# Design review: a nanobody against a Chryseobacterium antirepressor domain protein

The target is the antirepressor protein C-terminal domain-containing protein from Chryseobacterium.

Target sequence, possibly a single domain of the protein: MDNKKQKNFFLVNEEDCINYVYTIKQAAEKIDPRNLDDMTLYHFMRVKGMIYKNGFPHKELMKEGYLISKKNNPGDYTTLITPKGLRYVKDIWCKSPDNWLEG

Starting nanobody, numbered sequentially rather than by an antibody scheme: QVQLVESGGGLAKPGGSLRLSCVATGTEVDFPIAGWYRQAPGKDRELVAEIVHTIFIKYADSVKGRFTISRDDAKNAVYLQMSDLKSEDTAVYYCNIDEMNGDGDDPEVYNYWGQGTRVTVSS

The predicted pose of the binder on its target:
């Protein structure tokens, strides 16, 4: 499990629970390491409307706990994927046709 | 423009409690990320607590179990409940909020700092 350095997030209403979150690279490795890297998964998520043009995760996916925006510093954000989000993205990836890039 | 008004700081004894408040001025502020930072004299500003929507919370190790961050979206407010205060908690505490503004696929994200509220913990 490559996400241990991301353990510093907790779900609201869970006492001191360490949640595992994934970078997009880690998620790509978990979903389909032969066909996905970080750039391909990011683009897939953009095409599927999971991430805004500015790279910020879509507000509904954040509110439902699929994606999170990690603030590295004010003005400097990284989109991360929760365990719930990994299952969601993987399901959509596995059901998508090979020509998904066509939008 | 969004402006942040912090309050609730002051003098406390060790073991005491304070509640910090941060209110964003604006009618329909969508702020996905909010948090509290602190800066003690001679030290760098450090994250104390951060909340992402109503779902994820992060605390600095030094305050975990003693401080609680919360938010009230109806009031555009973020709170820091500080309990079991220690002398090392003495600092100026700053609210920091990220506003998401705009419709469609390309919203803008703006970051705002409050002016700071001083917390002093001494016997």
């Amino acid at each position: 499990m490559d996400n241990k350095k991301q353990k510093n997030f907790f779900l609201v209403n869970e006492e001191d629970c360490i949640n595992y979150v994934y970078t997009i690279k880690q998620a790509a490795e978990k979903i389909d390491p032969r066909n996905l890297d970080d750039m391909t998964l990011y683009h897939f998520m953009r095409v599927k409307g999971m991430i805004y043009k500015n790279g910020f995760p879509h507000k509904e996916l954040m509110k439902e706990g699929y994606l999170i925006s990690k603030k590295n510093n004010p003005g400097d954000y990284t989109t991360l994927i929760t365990p719930k989000g990994l299952r969601y993205v993987k399901d959509i990836w596995c059901k998508s046709p090979d020509n998904w890039l066509e939008g | 423009q969004v402006q942040l008004v912090e309050s609730g700081g002051g003098l406390a004894k060790p073991g005491g409690s304070l509640r910090l408040s941060c209110v964003a001025t604006g009618t329909e502020v969508d702020f996905p990320i909010a948090g509290w930072y602190r800066q003690a004299p001679g030290k760098d500003r450090e994250l104390v607590a951060e909340i992402v929507h109503t779902i994820f919370i992060k605390y600095a190790d030094s305050v975990k179990g003693r401080f609680t961050i919360s938010r009230d979206d109806a009031k555009n407010a973020v709170y820091l409940q500080m309990s079991d205060l220690k002398s090392e908690d003495t600092a100026v505490y700053y609210c920091n909020i990220d506003e998401m503004n705009g419709d469609g696929d390309d919203p803008e994200v703006y970051n705002y700092w409050g002016q700071g509220t001083r917390v002093t913990v001494s016997s």

All structures and binding effects described here are computed, and none is measured.

## CDR3 beside target P74

The first variant carries N111->Y, an edit that is expected to reduce affinity relative to the starting nanobody. Binder N111 rests against P74 in a target loop, and with tyrosine there the complex can no longer be modelled with confidence. The ring may be too bulky for the site. The starting sequence remains the working design.

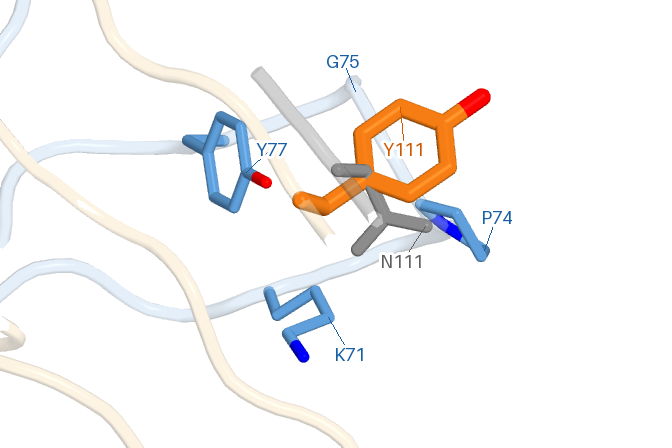
N111->Y near target K71, P74, G75 and Y77, with the old side chain in gray, the new one in orange and target residues in blue. Each close-up shows one of several predicted models, with close polar atoms joined by dashes; the text counts only contacts that most of the models share.

## CDR2 along the target strands

With V52->N, the variant comes out ahead in the prediction and becomes the working design. The valine lies against target I68, whereas the asparagine forms a hydrogen bond to the backbone of target S69. An amide can satisfy an exposed backbone group as valine cannot, which probably accounts for the gain. Elsewhere, binder D105 loses its packing against target K53.

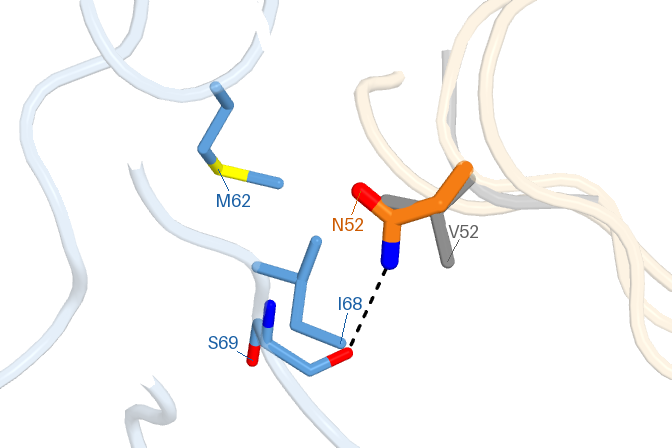
V52->N shown with target M62, I68 and S69.

T54->R leaves predicted binding about where it was. The threonine only grazes target V12, and the arginine does no more than brush target V12 and N13. The added length and charge seem to find no partner, and the working design keeps T54.

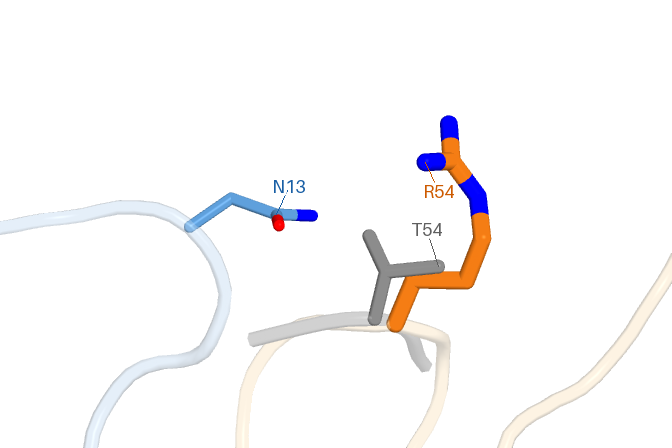
T54->R beside target N13.

## CDR3 at target K71, Y77 and the Y52 loop

D98->S is predicted to diminish binding sharply. Binder D98 sits against target K71 and Y77, making a salt bridge to the lysine and a hydrogen bond to the tyrosine. The serine variant has no dependable placement on the target. Serine is shorter and uncharged, so a likely cause is that it cannot stand in for the carboxylate between these partners. D98 stays.

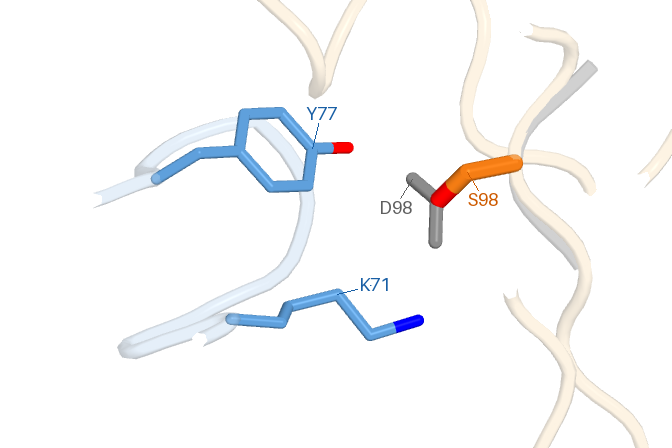
D98->S, overlaid on the working design's pose, with target K71 and Y77.

The G104->F variant comes out behind in the prediction and is set aside. Binder G104 makes only glancing contact with target Y52, and with phenylalanine the binding geometry becomes uncertain. Glycine permits backbone turns that other residues resist, so the edit may distort CDR3, or the ring may simply lack room.

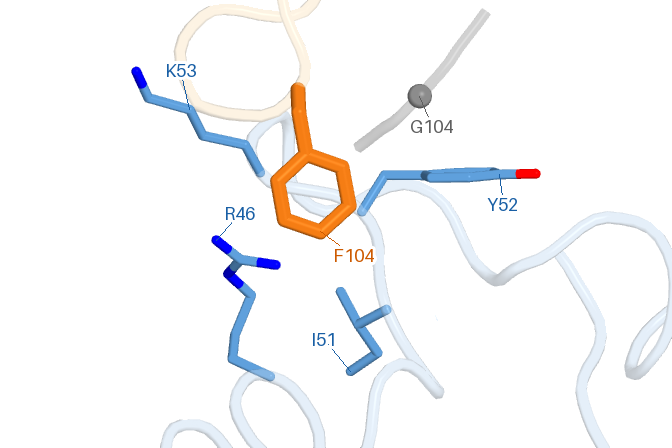
G104->F, overlaid on the working design's pose, near target R46, I51, Y52 and K53.

D98->W is expected to reduce affinity greatly and is not kept. The aspartate's salt bridge to target K71 and hydrogen bond to target Y77 give way to a complex that cannot be reliably placed. Since both a small polar residue and a large aromatic one fall far behind, the site appears to depend on the charge and shape of aspartate.

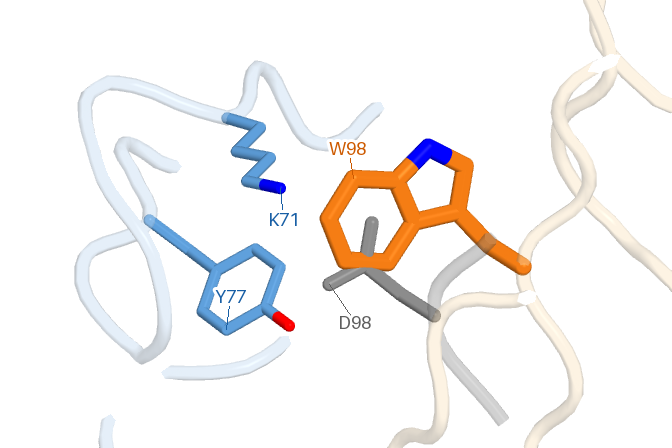
D98->W shown with target K71 and Y77.

P107->R puts the variant far behind in the prediction. Binder P107 lies against target Y52 and takes part in a backbone hydrogen bond with target N54, while the arginine variant yields no trustworthy arrangement. Proline plausibly holds this stretch of CDR3 in shape while offering a nonpolar face to the tyrosine. A flexible, charged side chain is poorly suited to either job, and P107 is retained.

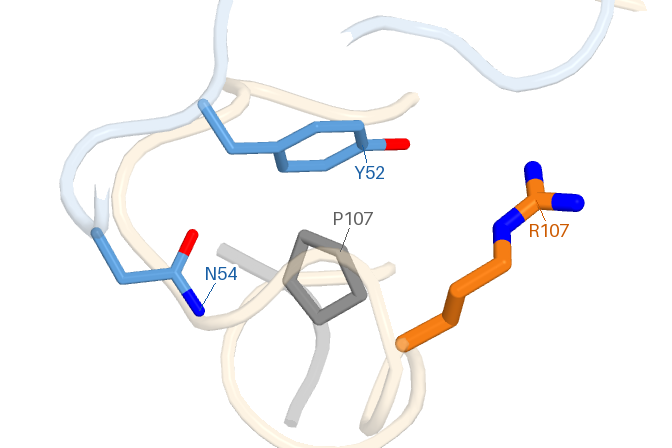
P107->R beside target Y52 and N54.

## CDR2 between the target K59–K63 helix and F10–V12 strand

H53->Y is predicted to boost binding strongly, and it joins V52->N in the working design. The histidine contacts target M62 and K63. Tyrosine keeps both and also reaches target K59, while binder N52 gains contact with target M62. The larger side chain probably covers this helix face better, since methionine and the hydrocarbon stems of lysines make a good surface for an aromatic ring.

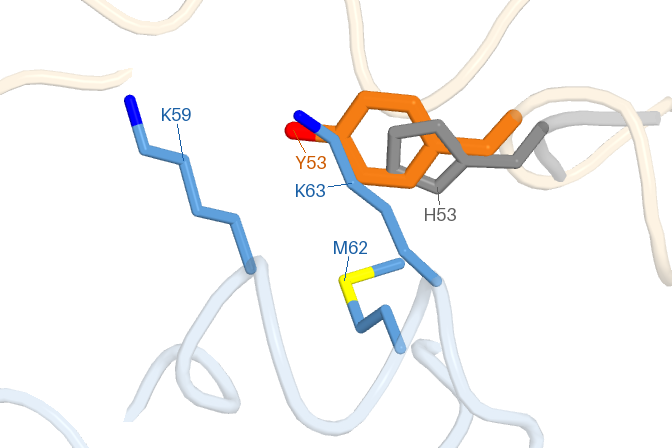
H53->Y shown with target K59, M62 and K63.

Predicted affinity is essentially unchanged by I55->L. In the working design, binder I55 touches target K63. Leucine keeps that contact, adds target E64 and forms a main-chain hydrogen bond with target V12. The contacts do not explain why these additions bring no benefit, and the edit is not carried forward.

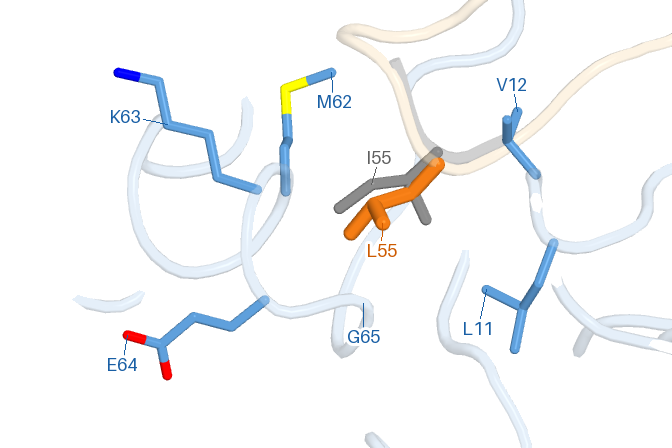
I55->L among target L11, V12, M62, K63, E64 and G65.

The I57->R variant comes out level in the prediction, so I57 stays. Isoleucine is only loosely in touch with target F9 and V12, and arginine is similarly loose against target F10 and V12. That such different side chains fare alike suggests little depends on this one.

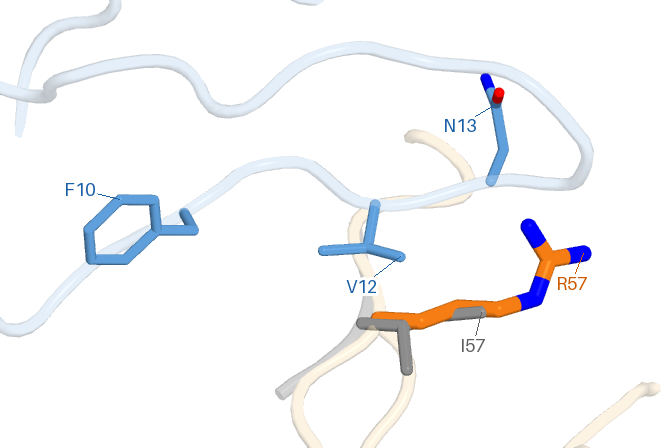
I57->R near target F10, V12 and N13.

## CDR3 against target F56 and Y77

V109->I is expected to enhance affinity and is taken into the working design. Both valine and isoleucine nestle against target F56 and Y77. Isoleucine keeps the branched shape and adds a carbon, which may fill the space by these aromatic rings more snugly. Binder D105 also regains its packing against target K53, so some of the gain could come from how the rest of CDR3 settles.

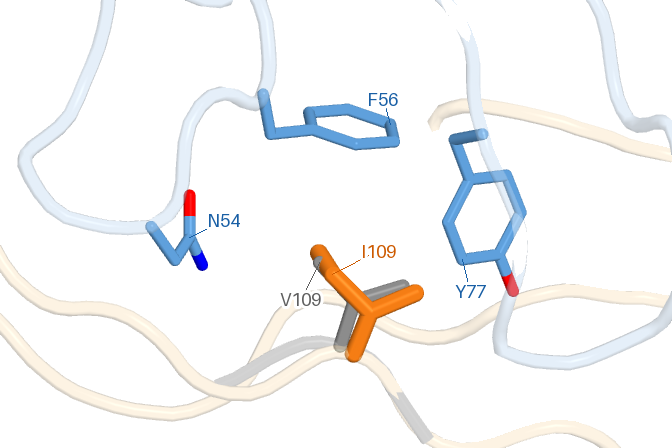
V109->I shown with target N54, F56 and Y77.

## Around target K70, K71 and P74

K58->E makes no appreciable difference to predicted binding. The binder's lysine only skims target F9, whereas glutamate forms a salt bridge with target K70. An ion pair at the rim of an interface often barely repays the cost of displacing water, which may be the case here. The working design keeps K58.

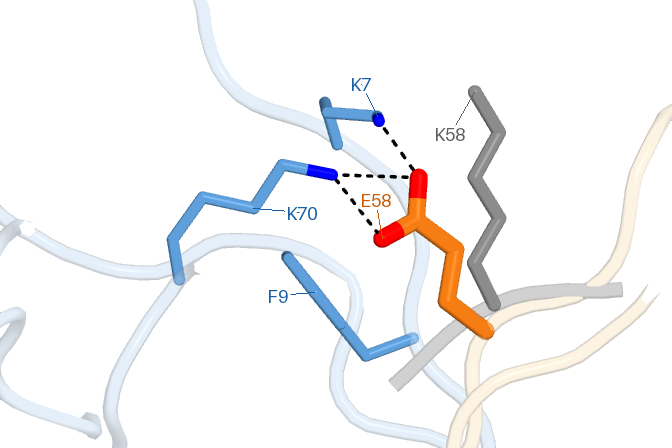
K58->E near target K7, F9 and K70.

N96->L is predicted to diminish binding and is dropped. Binder N96 hydrogen-bonds to target K71, while leucine has no polar group to offer and hardly meets the lysine. A new hydrogen bond from binder N111 to target Y77 apparently does not compensate. The result suggests that target K71 benefits from a polar partner here alongside binder D98.

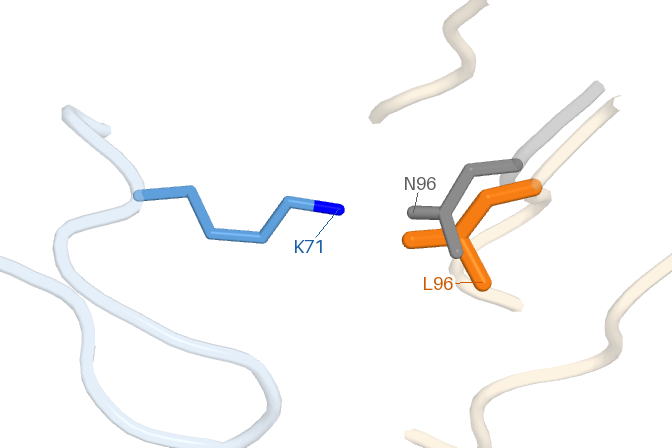
N96->L beside target K71.

With N111->T, expected affinity holds steady, and N111 remains in the working design. Threonine leans on target P74 just as asparagine does. Taken with the earlier tyrosine variant, this suggests that the position accepts compact polar residues more readily than a large ring.

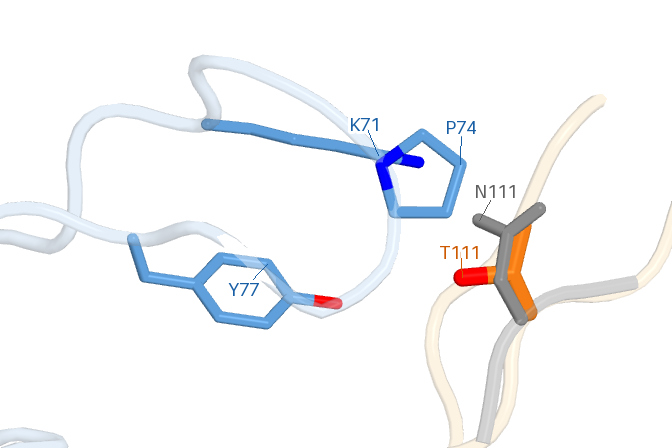
N111->T shown with target K71, P74 and Y77.

## CDR1 and CDR2 around target K59 and M62

The D30->N variant falls behind in the prediction. In the working design, binder D30 forms a salt bridge with target K59, and asparagine retains only a faint contact there. The two side chains are nearly the same size, so the lost negative charge is the most likely cause. D30 is kept.

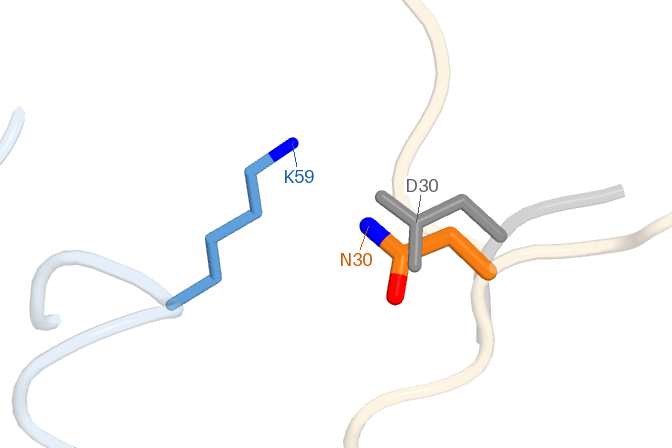
D30->N beside target K59.

P32->A is expected to reduce affinity by a wide margin and is not adopted. Binder P32 fits against target F56 and M62, and the alanine variant has no well-defined position on the target. Removing the ring takes away nonpolar surface and frees the CDR1 backbone, either of which could explain the loss.

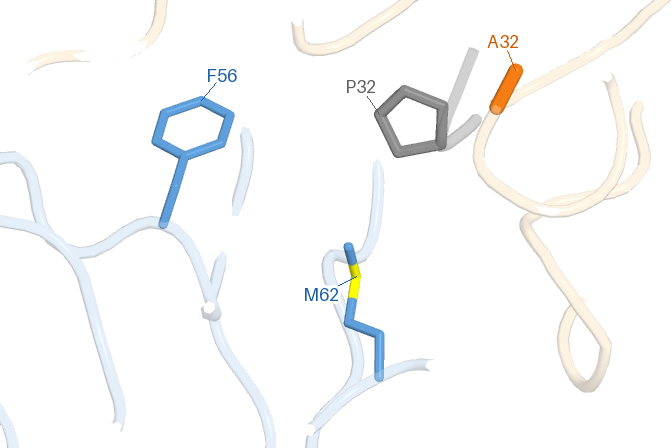
P32->A shown with target F56 and M62.

Y53->F comes out behind in the prediction, so the tyrosine stays. Phenylalanine meets target K59, M62 and K63 just as tyrosine does, so the contacts alone do not explain the difference. The hydroxyl may add reach or suit the polar surroundings of the lysines, although no hydrogen bond from it is identified.

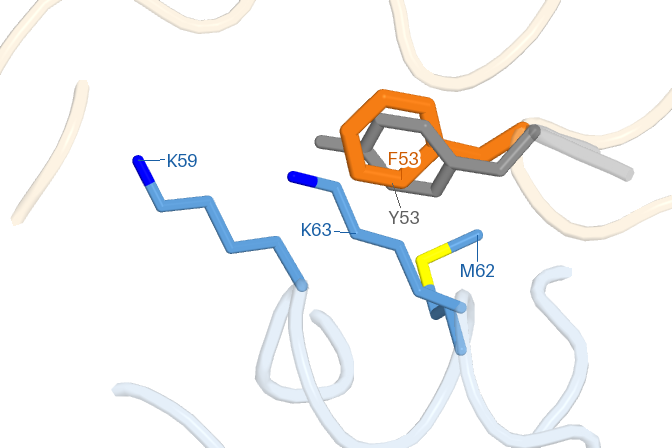
Y53->F near target K59, M62 and K63.

## The whole interface

The best design overall carries V52->N, H53->Y and V109->I. It comes out far ahead of the starting nanobody in the prediction, and its interface is modelled with confidence.

Final sequence: QVQLVESGGGLAKPGGSLRLSCVATGTEVDFPIAGWYRQAPGKDRELVAEINYTIFIKYADSVKGRFTISRDDAKNAVYLQMSDLKSEDTAVYYCNIDEMNGDGDDPEIYNYWGQGTRVTVSS

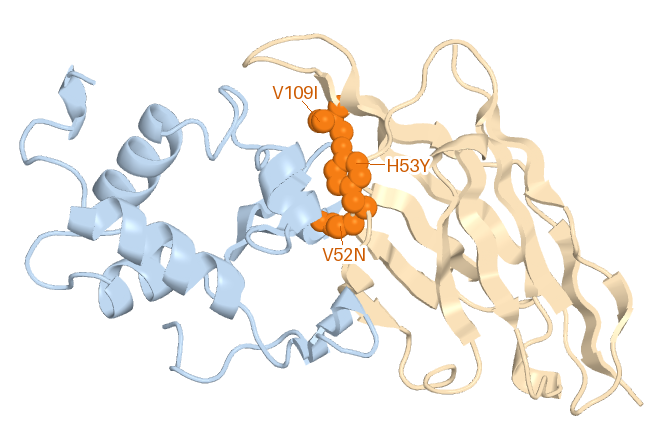
The final complex, with the target in pale blue, the binder in pale orange and the side chains that differ from the start as orange spheres.

Around the target helix bearing K59, M62 and K63, the predictions favor tyrosine at binder position 53 over histidine or phenylalanine, with a negative charge at binder position 30 to pair with target K59. Next to that tyrosine, binder position 52 does better with an amide that can bond to the backbone of target S69. At target K71 they favor polar partners: binder D98, which also bonds to target Y77, supported by binder N96.

For the target's aromatic residues, the predictions favor closely fitting nonpolar side chains. These are binder I109 against target F56 and Y77, binder P32 against target F56 and the nearby M62, and binder P107 against target Y52. Binder I33, M100 and D105 also make modelled contacts, the last including a salt bridge to target R46, but no variant tests them. The edits tried at binder positions 54, 55, 57 and 58 leave predicted binding about the same, even where they add contacts.

The predictions argue against removing the binder's charges at 30 and 98, replacing its prolines at 32 and 107, making 96 nonpolar, or placing bulky rings at 104 and 111. They favor a binder that keeps acidic partners for target K59 and K71, covers the helix with a tyrosine, and fits snugly against the aromatic rings.